Designing a minibinder against a staphylococcal VRR-NUC domain protein

The surface covered by the binder was a largely hydrophobic patch of strands and loops on a VRR-NUC domain-containing protein from Staphylococcus, bordered by a helix rich in charged side chains. The binder was a minibinder of 67 residues. All structures were computer models, and all effects on binding were predicted from those models rather than measured.

Target sequence: MASESKTITKIDKNLKKDGRFYTNIHGSGMANKNGVFDYVTLDANGLFLGIEAKSSRGKVYPNQLRRCREIIEKGGRAVIAYPEAFDISAIDSHKVPKYNYIDEDTKLPKETLEIVLKGGETYGE

Starting binder sequence: EEEEEEEAYVKFSSASLKKMRKFLRTLQRLERKFEGDDGDSEASKEIIEILLIAIAAAKRALKKMKQ

Here is the predicted structure of the unmutated complex.
């Protein structure tokens, strides 16, 4: 039973260890809670990378998936992060589990994964 | 660096101004793509808000790196 704050801690640890520039949107007093990502950064190749943090039991809702799709359609990347397995190196190497975007989340596993668009790549990489 | 206010912040371990400028430009380019495509959609407004918050944090961090 891991809280979302555990996921936030893992993301912070990973990004700091890697020396990565990032913005933590989570908990900002100015941020609208309707935000699509808790973290905004670049991957190792300079592509936009949004990271949404979930508790170990956290659900990914259809509107969050739609926001991931919109980022990817504009050439970015979107990752859903769970506390059990967050590894920025695996994300940079495109080795995290990939899940095709669909309008439902019934089969989305609760582990760190990347959303992708079927039949298309975000930047042809 | 620590923030006194409850604002979004950028963390970094490198003093590379070029990388920070690239981070900022990438955020700005993406934000403009959302504004240019449909500016007023509810979904785009949410993403634009996050991007503007991140852009503001990146600009603050860039100023500190140049000091």
């Amino acid at each position: 039973m891991a809280s979302e704050s555990k996921t936030i801690t893992k993301i912070d640890k990973n990004l700091k260890k890697d020396g990565r520039f990032y913005t933590n949107i989570h908990g900002s007093g100015m941020a609208n809670k309707n935000g699509v990502f808790d973290y905004v950064t670049l991957d190792a190749n300079g592509l936009f990378l949004g990271i949404e943090a979930k508790s170990s039991r956290g659900k990914v809702y259809p509107n969050q998936l739609r926001r991931c799709r919109e980022i990817i359609e504009k050439g970015g990347r979107a990752v859903i992060a769970y506390p059990e397995a967050f590894d920025i190196s695996a994300i940079d190497s495109h080795k995290v589990p990939k899940y095709n975007y669909i309008d439902e989340d019934t089969k989305l596993p609760k582990e760190t994964l990347e959303i992708v668009l079927k039949g298309g790549e975000t930047y042809g990489e | 660096e620590e923030e006194e206010e409850e604002e979004a912040y950028v963390k970094f371990s490198s003093a590379s101004l070029k990388k920070m400028r690239k981070f900022l430009r990438t955020l700005q380019r993406l934000e403009r793509k959302f504004e240019g495509d449909d500016g007023d959609s509810e979904a785009s407004k949410e993403i634009i808000e996050i991007l503007l918050i991140a852009i503001a944090a990146a600009k603050r961090a860039l100023k500190k790196m140049k000091q």

At the start, a binder strand made backbone hydrogen bonds with target Y22 and N24. The binder's first helix lay across target F21, L42 and F48 and reached K74, while its second helix met target T23, I25, V40 and R67. Each design was made by mutating the incumbent, the best binder so far, and was compared with it.

The first design combined K33Y and E46K, and its predicted binding was weaker than that of the starting binder, which remained the incumbent. Binder K33 had hydrogen-bonded to the backbone of target K74, and binder E46 had formed a salt bridge with target R67. The variant could not be placed reliably on the target. A lysine facing R67 would plausibly turn attraction into repulsion, although the tyrosine may also have mattered.

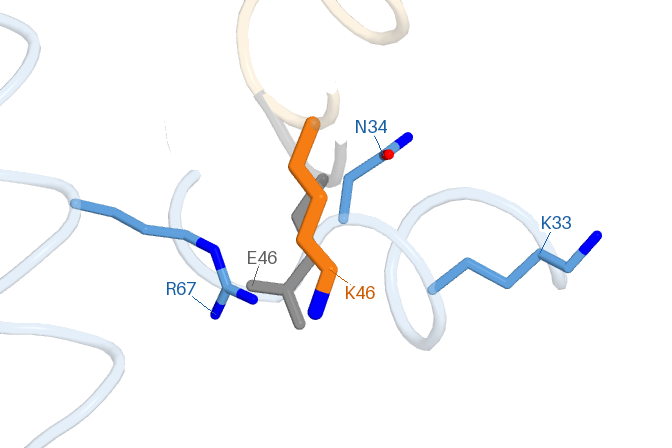
E46K is shown near target K33, N34 and R67, with the old side chain gray, the new one orange and target residues blue. The close-ups each come from a single predicted structure, whose polar contacts are dashed; the text goes by what most predictions agree on, which may be fewer bonds.

With V10L and A43R, predicted binding worsened, and the pair was dropped. Binder V10 had rested on target T23, while binder A43 only grazed target E70. The new contacts were uncertain. An arginine might pair with E70, but it would also approach the positive target residues R66 and R69, and leucine might fit the strand less well than valine.

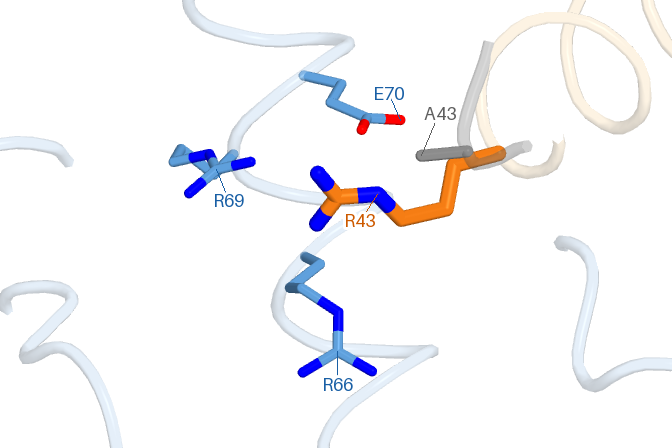
A43R is shown with target R66, R69 and E70.

The binder bearing M20Y and I50N was expected to stick less well than the incumbent and was set aside. Binder M20 had lain against target F21, and binder I50 against target I25 and G35. No dependable arrangement emerged. Burying a polar asparagine in these greasy surroundings could be costly, as could fitting a rigid ring in place of methionine.

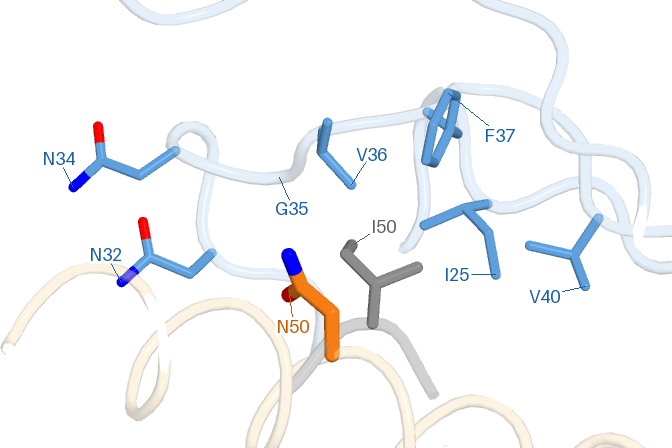
I50N, overlaid on the earlier pose, is shown near target I25, G35, V36, F37 and V40.

In the K22G and I50M variant, modelled recognition of the target improved, and this design became the incumbent. Binder K22 had only brushed target L42 and G46, and glycine made no lasting contact. Binder M50 kept the contact with target I25 and exchanged G35 for V36, F37 and V40, although binder Y9 lost its backbone hydrogen bond to target N24. A flexible hydrophobic chain may have suited this recess, but the two mutations were not tested separately.

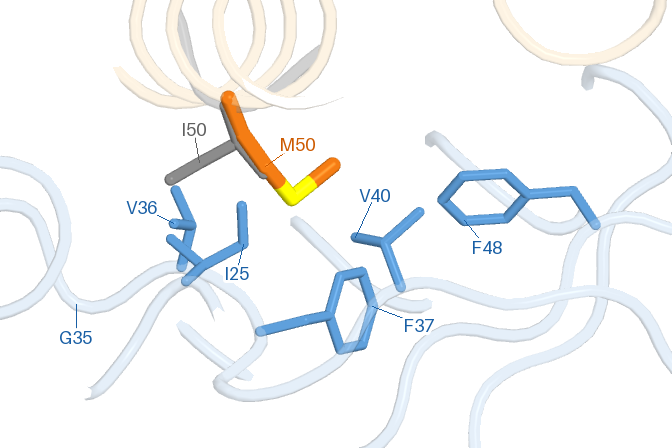
I50M is shown among target I25, G35, V36, F37, V40 and F48.

K19N with S44T appeared to have no effect on predicted binding, so the incumbent stayed. Binder N19 leaned on target F21 as the lysine had, and binder T44, like the serine, scarcely reached target E70. The unchanged contacts suggested that position 19 did not need its positive charge.

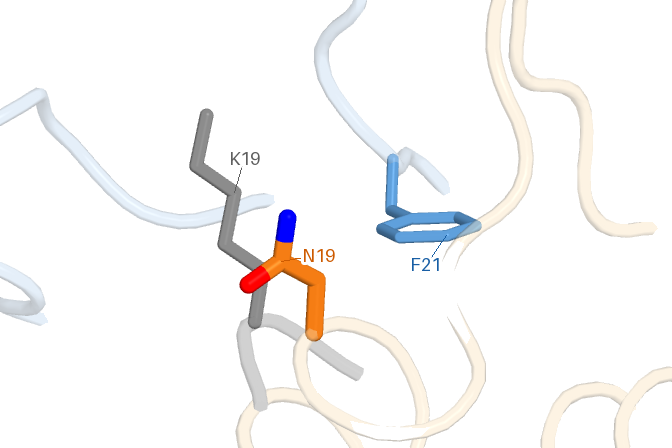
K19N is shown beside target F21.

Next came E46F with M65Y, whose computed binding was weaker than the incumbent's, and neither was kept. Binder M65 had made no stable contact with the target, whereas binder E46 had paired with target R67. The variant's position was unresolved, but phenylalanine cannot form a salt bridge, which offered one possible explanation.

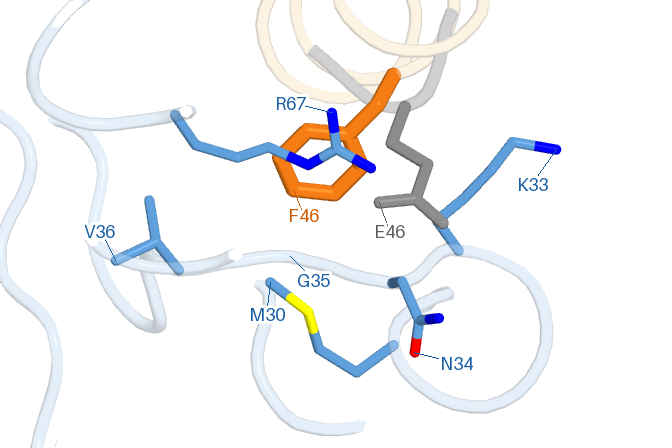
E46F is shown near target K33, N34, V36 and R67.

With K33L and F34Y, predicted binding worsened greatly, and both were discarded. Binder K33 had bonded to the backbone of target K74, and binder F34 had nestled among target E70, I71 and K74. The model gave no trustworthy new contacts. Leucine lacks a side-chain hydrogen-bond donor, and tyrosine adds a hydroxyl that needs room and a partner, so either could have disturbed this end of the helix.

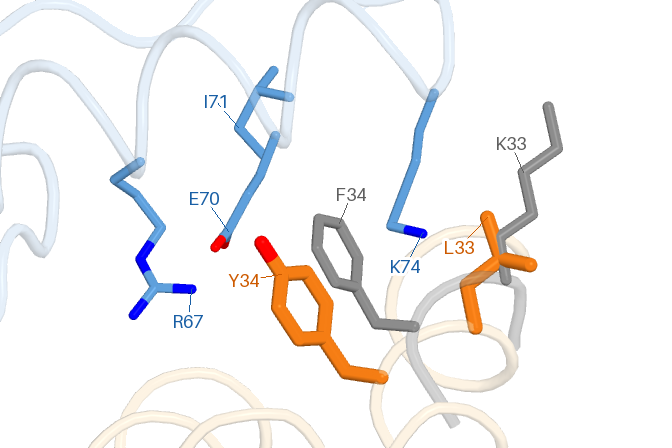
F34Y and K33L are shown with target R67, E70, I71 and K74.

The binder bearing G39D and A54Q was predicted to stick better than the incumbent and replaced it. Binder A54 had simply touched target T23, whereas Q54 hydrogen-bonded to it and lay against target V40. Binder D39, replacing a glycine without steady contacts, sat near the like charge of target E70, which would not obviously help. The whole binder also shifted: its V10 and F12 gained contact with target T23, its K11 made a backbone hydrogen bond with target N24, and its M50 left target I25 and V40. The gain may have reflected this reseating as much as either side chain.

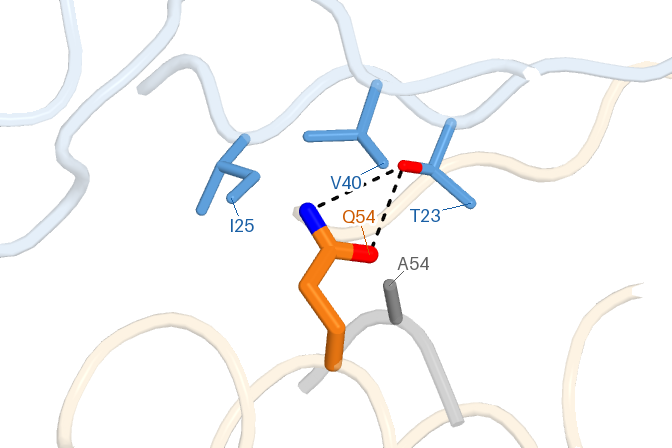
A54Q is shown with target T23, I25 and V40.

In the L27F variant, computed recognition was far poorer than in the incumbent, and leucine was retained. Binder L27 had pressed against target F48, and with phenylalanine there was no convincing model of the complex. As the only mutation, it accounted for the loss. Both residues are hydrophobic, so the likely difficulty was fitting a larger, flat ring into the space.

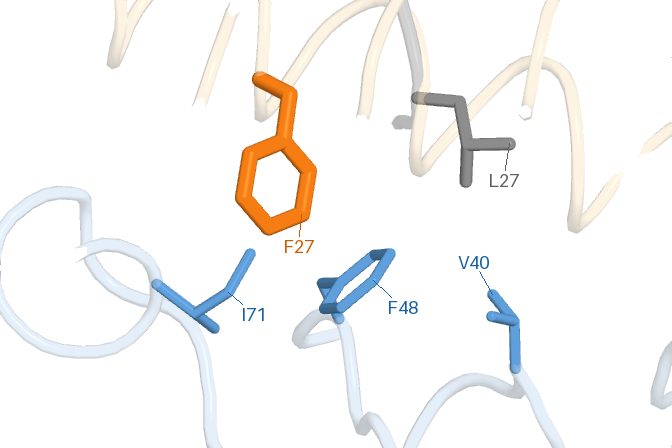
L27F, overlaid on the earlier pose, is shown with target V40, F48 and I71.

Y9G with G22R appeared to improve predicted binding, and both were carried forward. Binder Y9 had lain on target I25, H26 and G27, while glycine only skimmed target N24, I25, S28 and A31. Binder R22 settled on target L42, which the glycine had hardly reached, and binder E49 gained a hydrogen bond to target N34. Arginine's long aliphatic stem can cover a leucine, and glycine may have let the binder's loop relax, but their shares could not be separated.

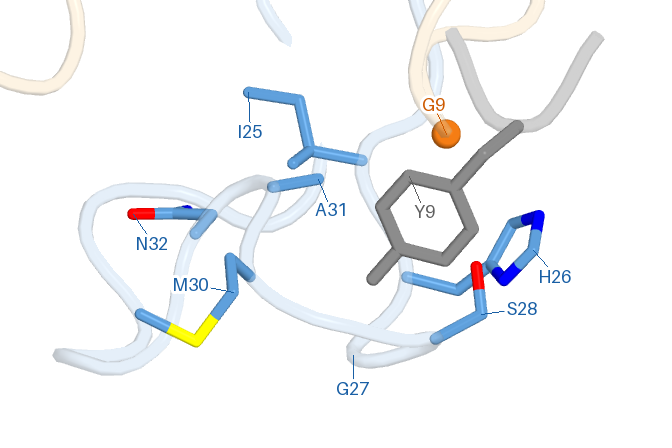
Y9G is shown near target I25, H26, G27, S28 and A31.

For S16F with A61L, predicted binding was far weaker than the incumbent's, and the pair was rejected. Neither binder position had been in steady contact with the target, and the variant had no well-defined placement. The contacts did not explain the loss, although larger side chains might have upset the binder's own fold.

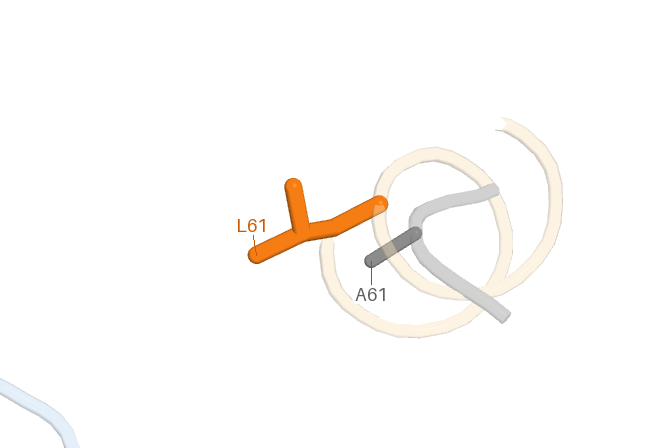
A61L is shown overlaid on the earlier pose, with no target residue close enough to be drawn.

With E5M, computed binding improved, and the variant became the incumbent. Binder position 5, in the first strand, made no persistent contact with the target as either glutamate or methionine. The mutation removed a negative charge from a very acidic stretch, but the contacts gave no reason for the gain.

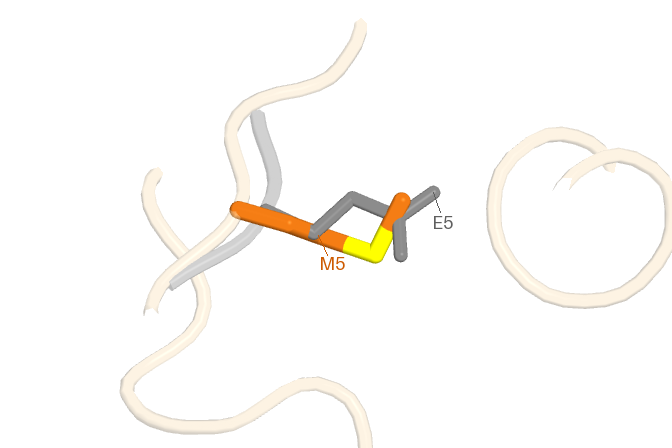
E5M is shown with no target residue close enough to be drawn.

The binder bearing E4R and L30P was expected to stick far worse than the incumbent and was abandoned. Binder E4 had formed a salt bridge with target K16, despite lying near target D12, and binder L30 had rested on target F48 and K74. No reliable complex was obtained. Arginine reversed the charge facing K16, while proline, which lacks a backbone amide hydrogen, probably distorted the first helix.

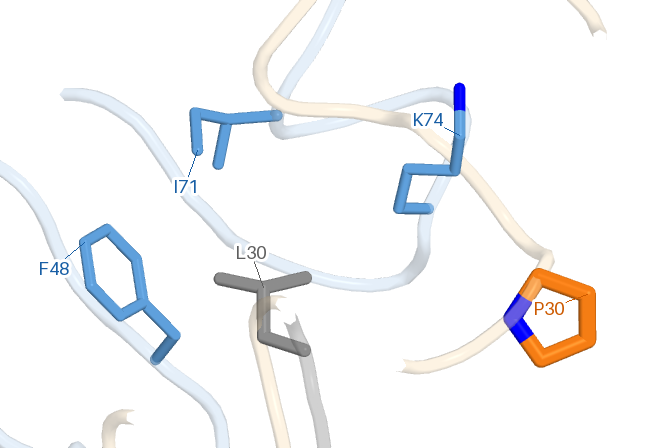
L30P, overlaid on the earlier pose, is shown with target F48, I71 and K74.

In the V10F and F23S variant, predicted recognition was much poorer, so the incumbent stood. Binder V10 had touched target T23 and I25, and binder F23 had spanned target F21, T23, V40 and L42. The new contacts could not be established. Serine would presumably leave a cavity in the middle of the patch, while a ring at position 10 might crowd the strand.

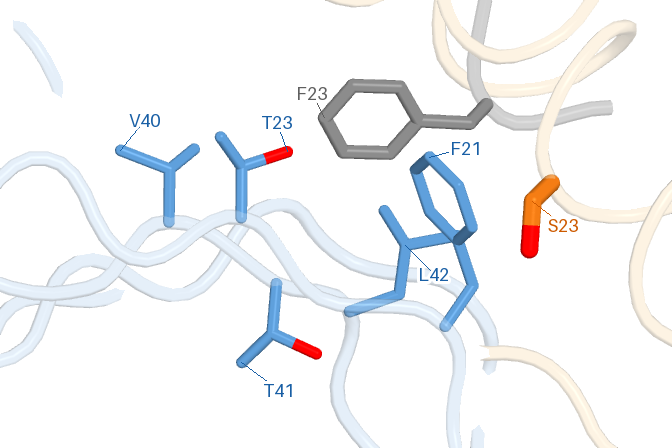
F23S is shown with target F21, T23, V40, T41 and L42.

D37N with E46K appeared to impair predicted binding severely, and neither was adopted. Binder D37 had formed a salt bridge with target K74, though close to target E70, and binder E46 had paired with target R67 while touching N34. The variant found no credible placement. Both acidic partners of the target's helix were gone, which probably undermined the charge match along that edge.

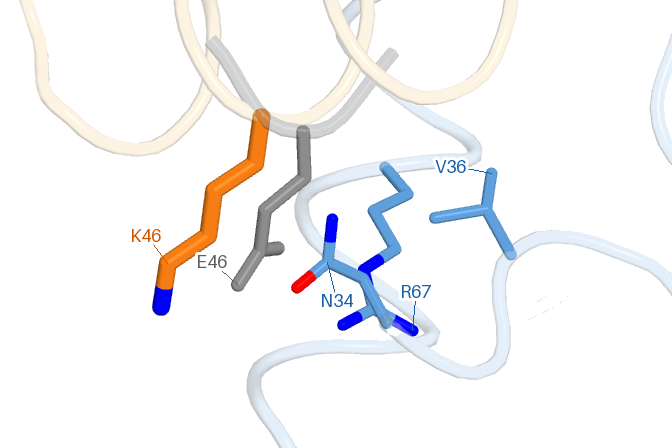
E46K, overlaid on the earlier pose, is shown with target N34, V36 and R67.

For F12W with E46D, modelled binding was weaker than the incumbent's, and the pair was not kept. Binder W12 still lay on target F21 and T23, and binder D46 preserved the salt bridge with target R67 while adding a hydrogen bond to N34. Binder K19 left target F21 for the backbone of G19, and binder F23 gained contact with target T41. These contacts did not clearly explain the decline, and they showed that keeping the salt bridge was no guarantee.

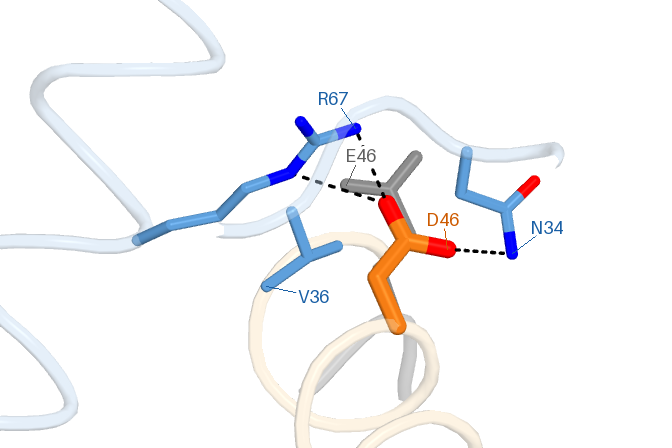
E46D is shown with target N34, V36 and R67.

With S13L and S44T, predicted binding worsened sharply, leaving the incumbent in place. Binder S13 had hydrogen-bonded to the backbone of target R20 and Y22, whereas binder S44 lay only marginally against target E70. The variant's placement was uncertain. Leucine has no hydroxyl for such bonds, and S44T had been tolerated alongside K19N, so position 13 was the likelier cause, though it was never changed alone.

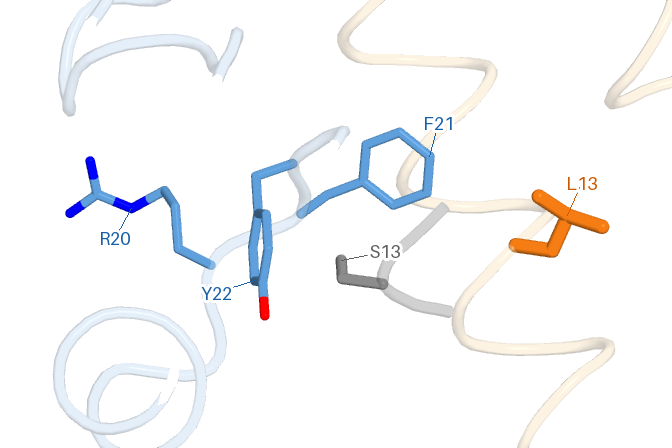
S13L, overlaid on the earlier pose, is shown with target R20, F21 and Y22.

The best design overall was the incumbent established by E5M. It differed from the start by E5M, Y9G, K22R, G39D, I50M and A54Q, had a confidently modelled interface, and was predicted to bind far better.

Final binder sequence: EEEEMEEAGVKFSSASLKKMRRFLRTLQRLERKFEGDDDDSEASKEIIEMLLIQIAAAKRALKKMKQ

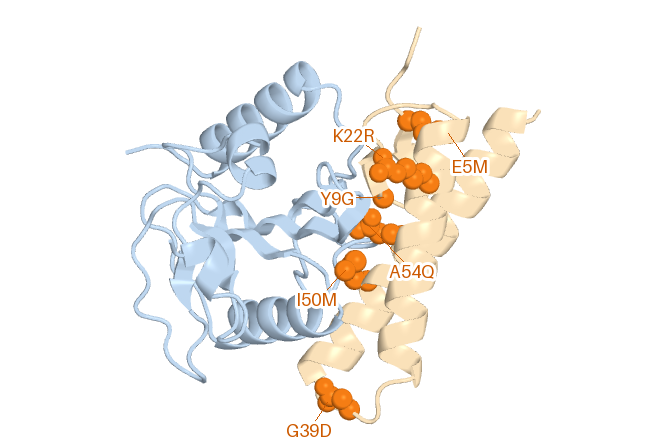
The final complex is shown with the target pale blue, the binder pale orange and the side chains that differ from the start as orange spheres.

The predictions favored a closely fitted hydrophobic center. Binder F12 and M20 covered target F21, binder F23 reached across to target V40 and L42, binder L27 and L30 met target F48, and binder F34 lay on target I71. Improved designs also carried a flexible hydrophobic M50 near target V36, a hydrogen-bonding Q54 at target T23, a long R22 over target L42 and a small G9, although each arrived with another mutation. The benefit of binder M5 was isolated but unexplained.

Around that center, the predictions favored keeping the polar partners: binder K11 for backbone pairing with target N24, a small hydroxyl at binder 13 for the backbone of target R20 and Y22, and lysine at binder 33 for the backbone of target K74. Acidic binder residues E4, D37 and E46 matched target K16, K74 and R67, respectively. The clearest thing to avoid was phenylalanine at binder 27. On the less certain evidence of paired mutations, the predictions also argued against removing or reversing those charges, putting small polar residues at binder 23 or 50, placing proline in the first helix, and adding bulk at binder 10, 12, 13, 16 or 61.